User: What is the target?

Advisor: It is a GIY-YIG domain-containing protein from Sphingobacterium, possibly just one domain of it. The site combines a helical face with neighboring strands.

User: Here is the target sequence: MKHSVYIITDSNRAYLEVGYCTDITNRLHEIKNSATILFGKATKLSNIVYIANFQTQNEAKQRQQELQQFTRMQRERIIRMKNPNWLNLVPLTSPIETKKVVVYA

And the starting nanobody: EVQLVESGGGTVQPGGSLRLSCEVSGTDVGLFPMGWDRQAPGKQRELVATISALGSTKYADSVKGRFAISRDKDKNTVYLEMNNLKPEDTAVYYCDVQDGVIGPDGESDSWGQGTQVTVSS

Predicted complex (target, then binder):
Amino acid sequence: MKHSVYIITDSNRAYLEVGYCTDITNRLHEIKNSATILFGKATKLSNIVYIANFQTQNEAKQRQQELQQFTRMQRERIIRMKNPNWLNLVPLTSPIETKKVVVYA
Amino acid sequence: EVQLVESGGGTVQPGGSLRLSCEVSGTDVGLFPMGWDRQAPGKQRELVATISALGSTKYADSVKGRFAISRDKDKNTVYLEMNNLKPEDTAVYYCDVQDGVIGPDGESDSWGQGTQVTVSS
Repeated sequence: MKHSVYIITDSNRAYLEVGYCTDITNRLHEIKNSATILFGKATKLSNIVYIANFQTQNEAKQRQQELQQFTRMQRERIIRMKNPNWLNLVPLTSPIETKKVVVYA
Repeated sequence: EVQLVESGGGTVQPGGSLRLSCEVSGTDVGLFPMGWDRQAPGKQRELVATISALGSTKYADSVKGRFAISRDKDKNTVYLEMNNLKPEDTAVYYCDVQDGVIGPDGESDSWGQGTQVTVSS
């Protein structure tokens, strides 16, 4: 079982939210199917910009707690270490369309 | 690019002590889990010690009570203090970032060249 810690952001990079899951694709679908209210405004969190995988839940939860305590600037430094262009690391396949939409920064 | 340079290895007698250093550039050691691994010739690489971003430490059973991992955020350096060394501690020791992060092009390993520790009777 894969234990993942992720950072998800909106298309404008206004918000950086830290989460945990065991199936990042399913978790992204759950997030996209739910309204997210930030500062009184519905916000679409859609881009996974950081993923870290761990063998145990305890390791992943520890990393999640660390990231949740970090400032926005610290989270940005963490993202840029291996994803300096802020690419979406878990793009969803477009249904029915003849081509995939892939976001590259 | 993250770079790690290990130093402080050498040859000591059983019961001796060494302090390994890992100077890190390209990132802040306070933002990531850091660790020390070792590999003896013909053996599998073995995780020795880890320190989390918030300072929690873990050790392999074979080194518990003898080794201590730490870091100095001002010098961006990770340390392994090794005491009461035994012949079975002989290995090349490597510092690494223990974060499991996946980049857009797949995982990229951060590694140094290692530092040799030899404990001989």

How do they meet?

Advisor: Structures and effects on binding here all come from prediction, not laboratory measurement. Numbering runs sequentially along each chain, without an antibody scheme. The binder's CDR1 lies against target Phe70, Ile78 and Met81, CDR2 meets target Gln62 and Glu66, and CDR3 pairs with the strand carrying target Ile51 and Asn53. Substitutions are always in the binder, and each variant is compared with the baseline, the best design so far.

User: What do Phe32Arg and Ala53Leu do?

Advisor: Together they are predicted to destabilize the complex. Leu53 in CDR2 reaches more of the helical face, but Arg32 in CDR1 loses phenylalanine's contact with target Ile78. A charged group may suit that greasy patch poorly. The baseline stays.

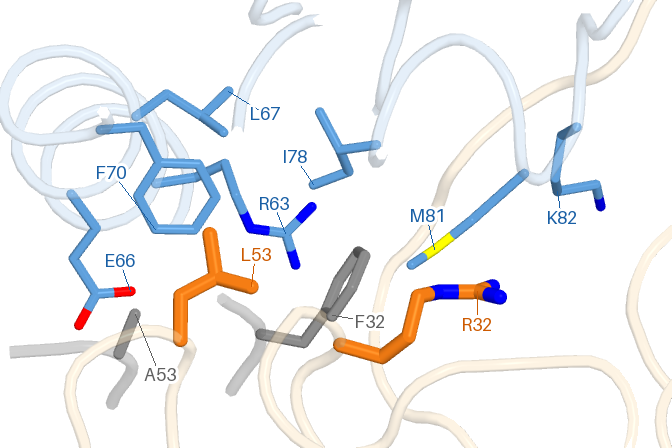
Ala53Leu and Phe32Arg near target Glu66, Phe70, Ile78 and Met81, with old side chains gray, new ones orange and target residues blue. Each close-up shows one of several predicted models, with close polar atoms joined by dashes; the text follows the consensus of the predictions, so the two can differ.

User: What about Ser52Asn with Ala53Arg?

Advisor: This variant is predicted to destabilize the complex greatly and is dropped. Ser52 hydrogen-bonds to target Gln62 and Glu66, and Ala53's backbone to Glu66. With both replaced, no reliable pose emerges, so any explanation is speculative.

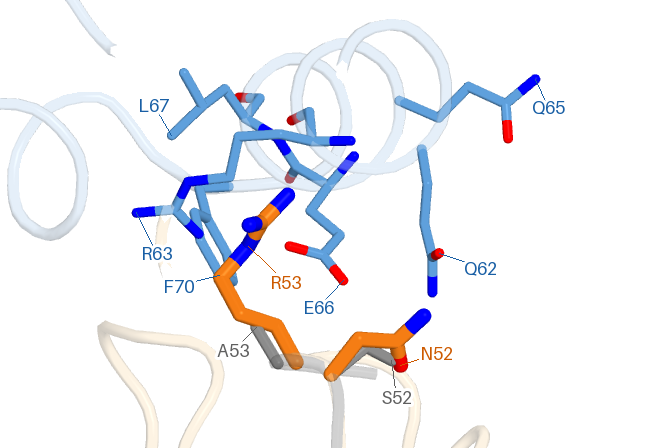
Ala53Arg and Ser52Asn overlaid on the earlier pose, near target Gln62, Arg63 and Glu66.

User: And Thr27Leu with Phe32Trp?

Advisor: Predicted stability is about unchanged, so the baseline stays. Both CDR1 positions still touch target Met81, and Trp32 keeps Ile78. The patch apparently accepts a larger ring without rewarding it.

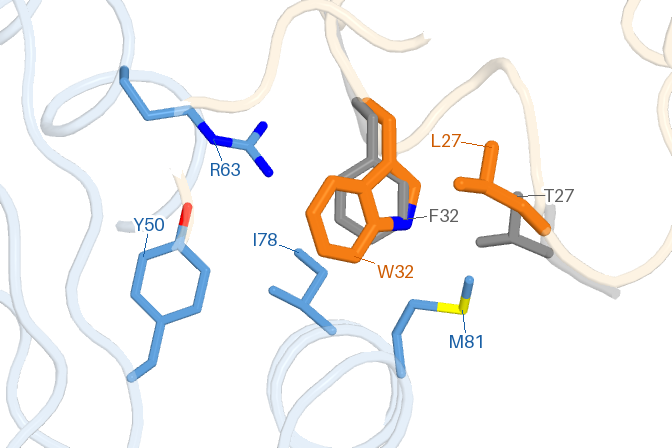
Phe32Trp and Thr27Leu near target Ile78 and Met81.

User: How do Leu31Thr and Ile102Leu fare?

Advisor: They are predicted to destabilize the complex severely and are discarded. In the baseline, Leu31 nestles among target Phe70, Gln74, Arg77 and Ile78, while Ile102 in CDR3 pairs backbones with target Ile51. The variant has no dependable pose; small, polar threonine may underfill Leu31's niche, but either substitution could be responsible.

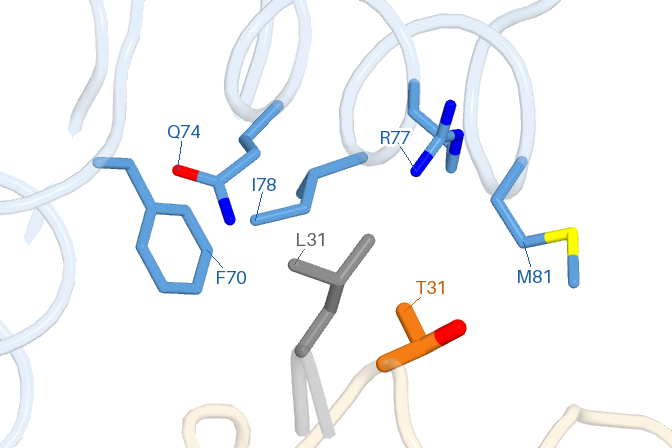
Leu31Thr beside target Phe70, Gln74, Arg77 and Ile78.

User: What happens with Ser52Phe and Asp99Glu?

Advisor: The pair is predicted to stabilize the complex and becomes the baseline. The pose shifts, and Phe52 trades serine's hydrogen bonds for packing against target Glu59, Gln62, Arg63 and Glu66, whose carbon stems can support a ring. In CDR3, Asp99 only grazes the target, whereas Glu99 rests against target Lys82 and bonds through its backbone to Tyr50. Either could contribute.

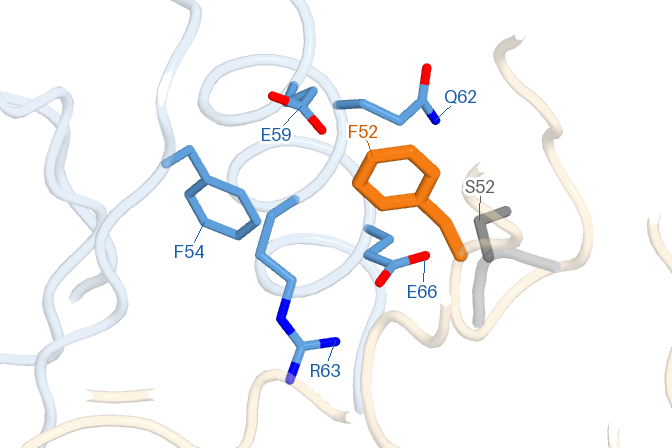
Ser52Phe among target Glu59, Gln62, Arg63 and Glu66.

User: What of Glu99Asp with Asp105Glu?

Advisor: They are predicted to destabilize the complex and are not kept. In a shifted pose, Asp99 loses the hold on target Tyr50 and Lys82, and Glu105 in CDR3 loses a faint contact with target Lys2. Glutamate's extra reach may matter at position 99.

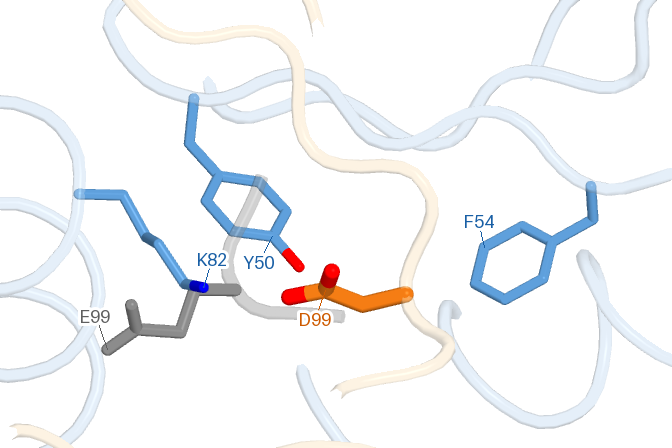
Glu99Asp near target Tyr50 and Lys82, with the old binder overlaid on the new pose.

User: And Gly100Asp with Pro104Asn?

Advisor: These CDR3 substitutions are predicted to destabilize the complex strongly, so the baseline stands. Asp100, like glycine, only skims the target strand, while Asn104 loses proline's contacts with target Lys2 and Val90. The pose moves, perhaps because glycine's flexibility and proline's rigidity help shape the loop.

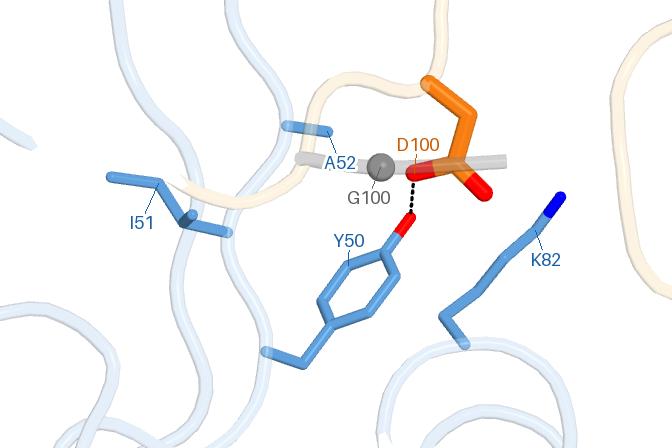
Gly100Asp beside target Tyr50, Ile51 and Ala52.

User: How about Ala53Leu with Ser56Asp?

Advisor: The variant is predicted to destabilize the complex sharply and is set aside. Leu53 retains target Glu66 and Phe70, and Asp56 in CDR2 still bonds to target Gln62. However, the binder shifts and Phe52 slips off target Arg63 and Glu66, possibly through crowding or added charge near an acidic helix.

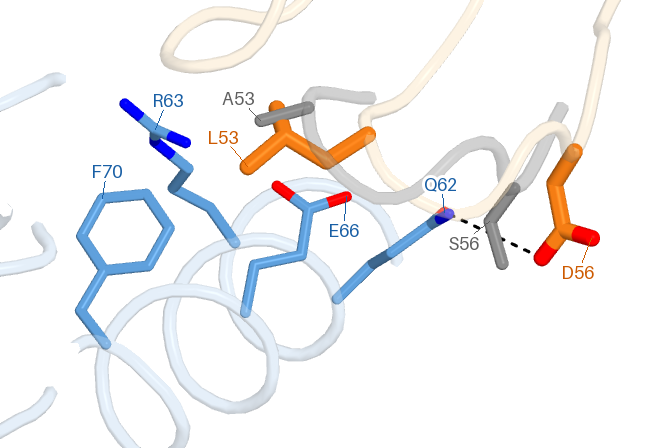
Ala53Leu and Ser56Asp near target Gln62, Glu66 and Phe70.

User: What do Phe52Tyr and Glu99Tyr do?

Advisor: They are predicted to destabilize the complex and are dropped. In an altered pose, Tyr52 packs only against target Gln62, and Tyr99 loses target Tyr50 and Lys82. An aromatic ring at 52 appears not to be enough, though the effects cannot be separated.

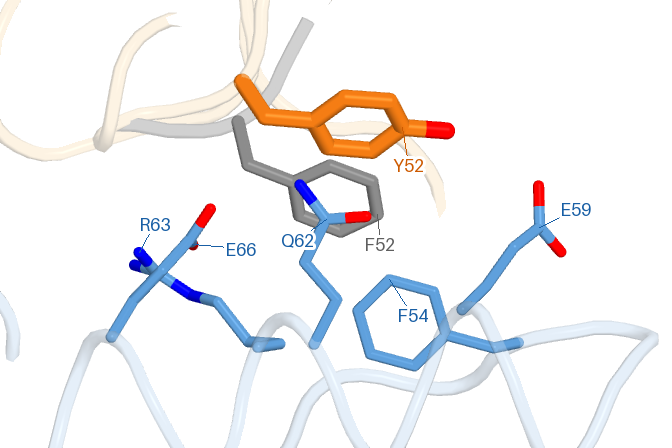
Phe52Tyr near target Glu59, Gln62, Arg63 and Glu66.

User: And Phe32His with Val101Gln?

Advisor: Little change in stability is predicted, and the baseline remains. His32 still covers target Ile78 and Met81. Gln101 in CDR3 preserves backbone pairing with target Ile51 and adds a hydrogen bond to Asn53, perhaps offset by bonds lost from binder Glu99 and Pro104.

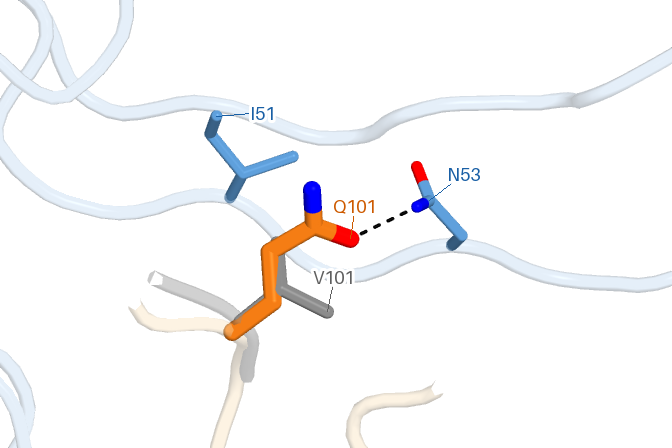
Val101Gln beside target Ile51 and Asn53.

User: What about Ala53Lys with Gly103Arg?

Advisor: The prediction is that they greatly destabilize the complex, so neither is kept. Ala53 sits against target Phe70, and Gly103 in CDR3 brushes target Ile51 and Leu89. Long, charged replacements might not fit, but no credible pose is available to check.

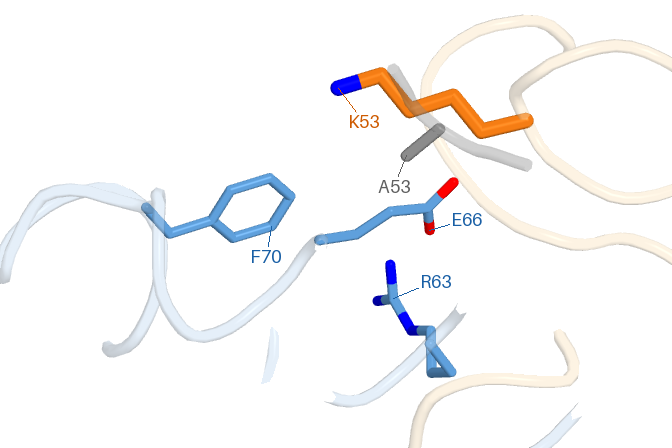
Ala53Lys near target Arg63, Glu66 and Phe70.

User: How do Pro33Ser and Asp105Glu fare?

Advisor: Predicted stability stays roughly level, as does the baseline. The pose shifts, Ser33 in CDR1 gives up proline's packing against target Phe54 and Arg63, and Glu105 has no lasting contact. New contacts from binder Asp28 and Phe32 may compensate.

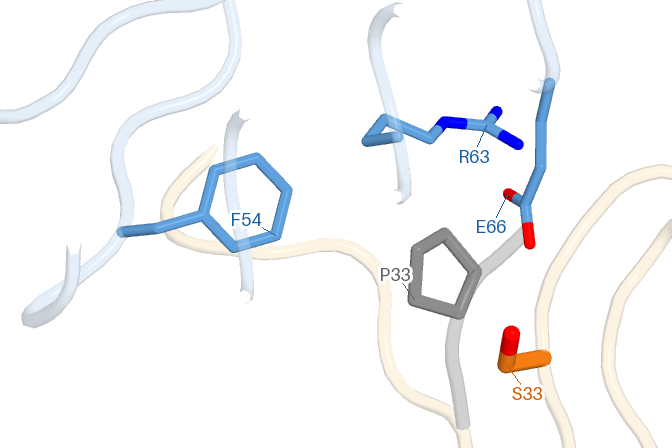
Pro33Ser near target Phe54, Arg63 and Glu66.

User: And Val29Ile with Pro33Val?

Advisor: These CDR1 substitutions are predicted to stabilize the complex and join the baseline. Val33 touches target Phe54 and Arg63 just as proline does, and position 29 has no stable contact either way, so direct contacts do not explain the gain. The loop may settle differently, since binder Thr27 regains target Met81 and Leu31 regains Gln74.

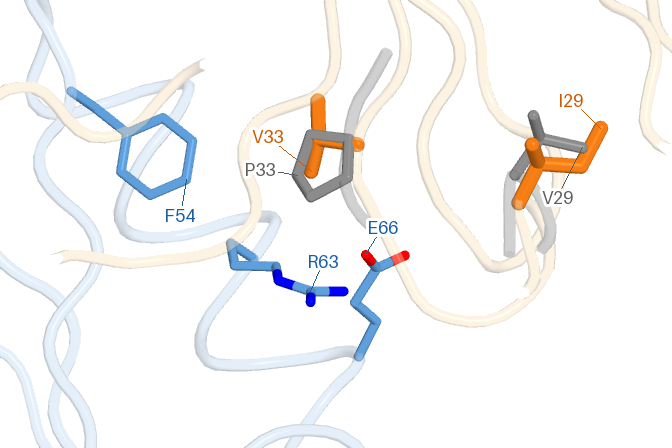
Pro33Val and Val29Ile, with target Phe54, Arg63 and Glu66.

User: What happens with Gly30Tyr and Leu54Pro?

Advisor: They are predicted to destabilize the complex heavily and are discarded. Tyr30 in CDR1 finds no steady partner. In CDR2, Pro54 loses leucine's packing against target Gln69 and Phe70 and its backbone bond to Glu66, consistent with proline lacking an amide hydrogen.

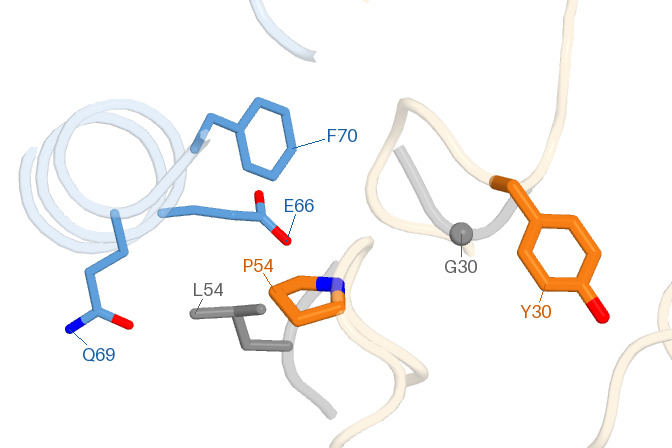
Leu54Pro and Gly30Tyr, with target Glu66, Gln69 and Phe70.

User: What of Phe52Ile with Ser108Pro?

Advisor: This pair is predicted to destabilize the complex greatly, leaving the baseline in place. The binder shifts, Ile52 only grazes target Gln62 and Glu66, and Pro108 in CDR3 loses serine's bond to the backbone of target Asn53. Both the helix and strand contacts appear to suffer.

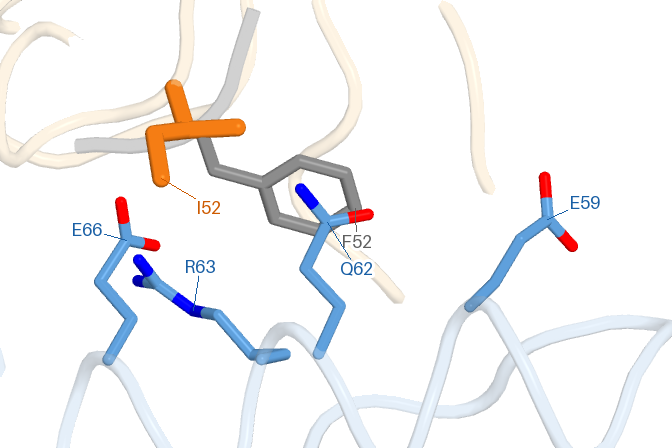
Phe52Ile near target Glu59, Gln62 and Glu66.

User: And Gly26Asn with Phe52Leu?

Advisor: They are predicted to destabilize the complex and are not adopted. Asn26 in CDR1 loses glycine's slight touch on target Met81, and Leu52 scarcely reaches target Gln62 and Glu66. Hydrophobicity alone seems not to replace phenylalanine's broad face.

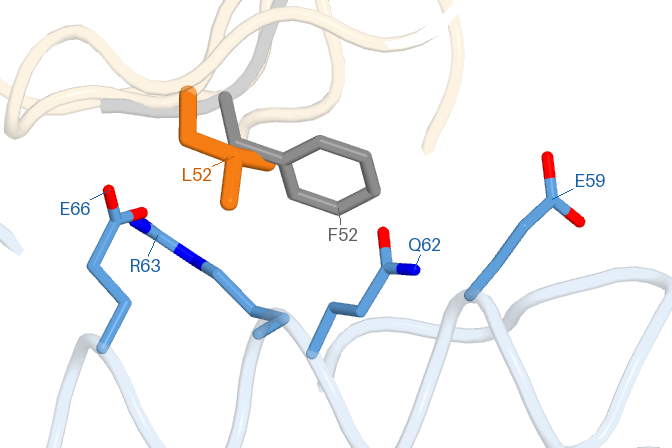
Phe52Leu near target Glu59, Gln62 and Glu66.

User: How about Phe32Leu with Ser108Trp?

Advisor: The complex is predicted to be about as stable as before, so the baseline holds. Leu32 keeps target Met81 but not Ile78, and Trp108 swaps the bond to target Asn53 for packing against Lys82. In the shifted pose, binder Glu99 forms a salt bridge with target Arg63, possibly balancing the losses.

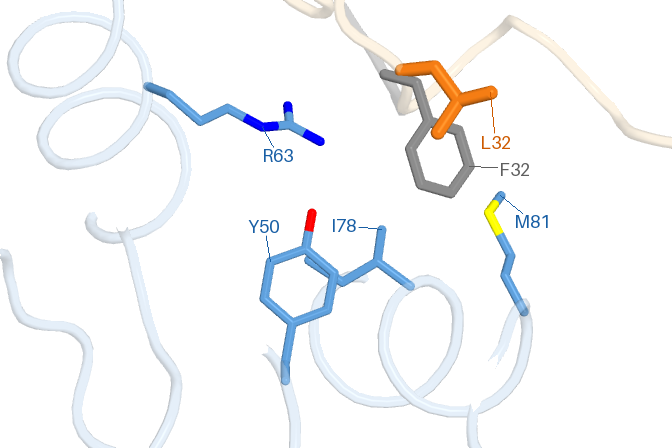
Phe32Leu near target Ile78 and Met81.

User: What do Leu31Trp and Phe32Asp do?

Advisor: The variant is predicted to destabilize the complex and is dropped. Trp31 keeps leucine's contacts and adds target Met81. Asp32 leaves target Ile78 and Met81 for a salt bridge with Lys82, while binder Glu99 loses its own bridge there. The exchange probably fails to repay the lost packing.

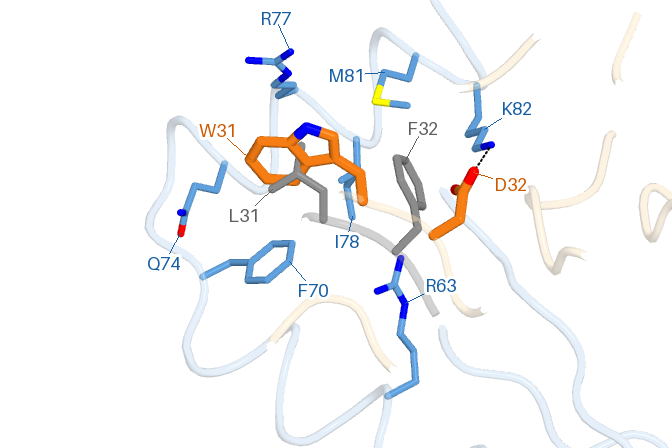
Leu31Trp and Phe32Asp near target Phe70, Ile78, Met81 and Lys82.

User: And Thr27Ser with Phe52Asn?

Advisor: They are predicted to destabilize the complex severely and are not kept. The pose shifts, Ser27 only brushes target Met81, and Asn52 retains just a faint touch on target Glu66. A small amide probably cannot cover the ring's footprint.

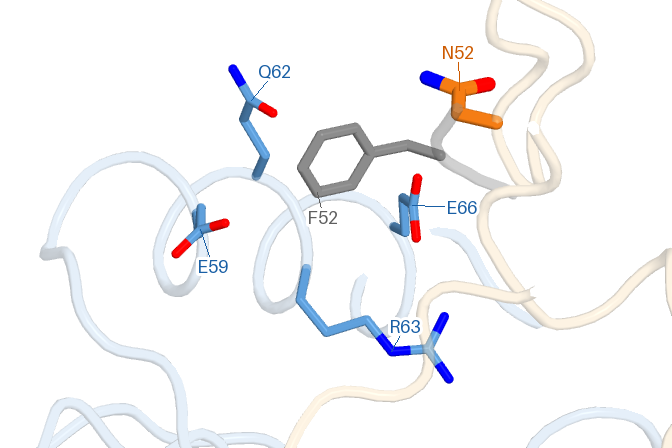
Phe52Asn near target Glu59, Gln62 and Glu66.

User: Which design is best overall?

Advisor: The one carrying Val29Ile, Pro33Val, Ser52Phe and Asp99Glu. Together they are predicted to stabilize the complex greatly relative to the start, with moderate confidence in the modelled interface.

Its sequence is: EVQLVESGGGTVQPGGSLRLSCEVSGTDIGLFVMGWDRQAPGKQRELVATIFALGSTKYADSVKGRFAISRDKDKNTVYLEMNNLKPEDTAVYYCDVQEGVIGPDGESDSWGQGTQVTVSS

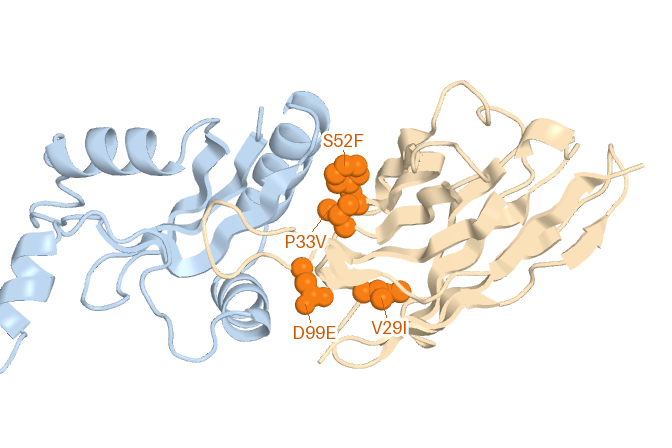
The whole final complex, target pale blue and binder pale orange, with side chains that differ from the start as orange spheres.

User: What does this target want from a binder?

Advisor: Substitutions come in pairs, so individual preferences are inferences. In CDR2, the predictions favor phenylalanine at 52 across target Glu59, Gln62 and Glu66, a small alanine at 53, and leucine at 54 with its backbone free to bond to target Glu66.

In CDR1, they favor leucine at 31 against target Phe70 and Ile78, an uncharged, fairly bulky residue at 32 over target Met81, and valine at 33 alongside isoleucine at 29. In CDR3, they favor glutamate at 99 near target Lys82 and backbone pairing with target Ile51, where the side chain at 101 can vary.

They disfavor charge at 32, bulk at 53, and proline at 54 or 108. Replacing Phe52 or the CDR3 glycines and proline at 100, 103 and 104 also looks best avoided.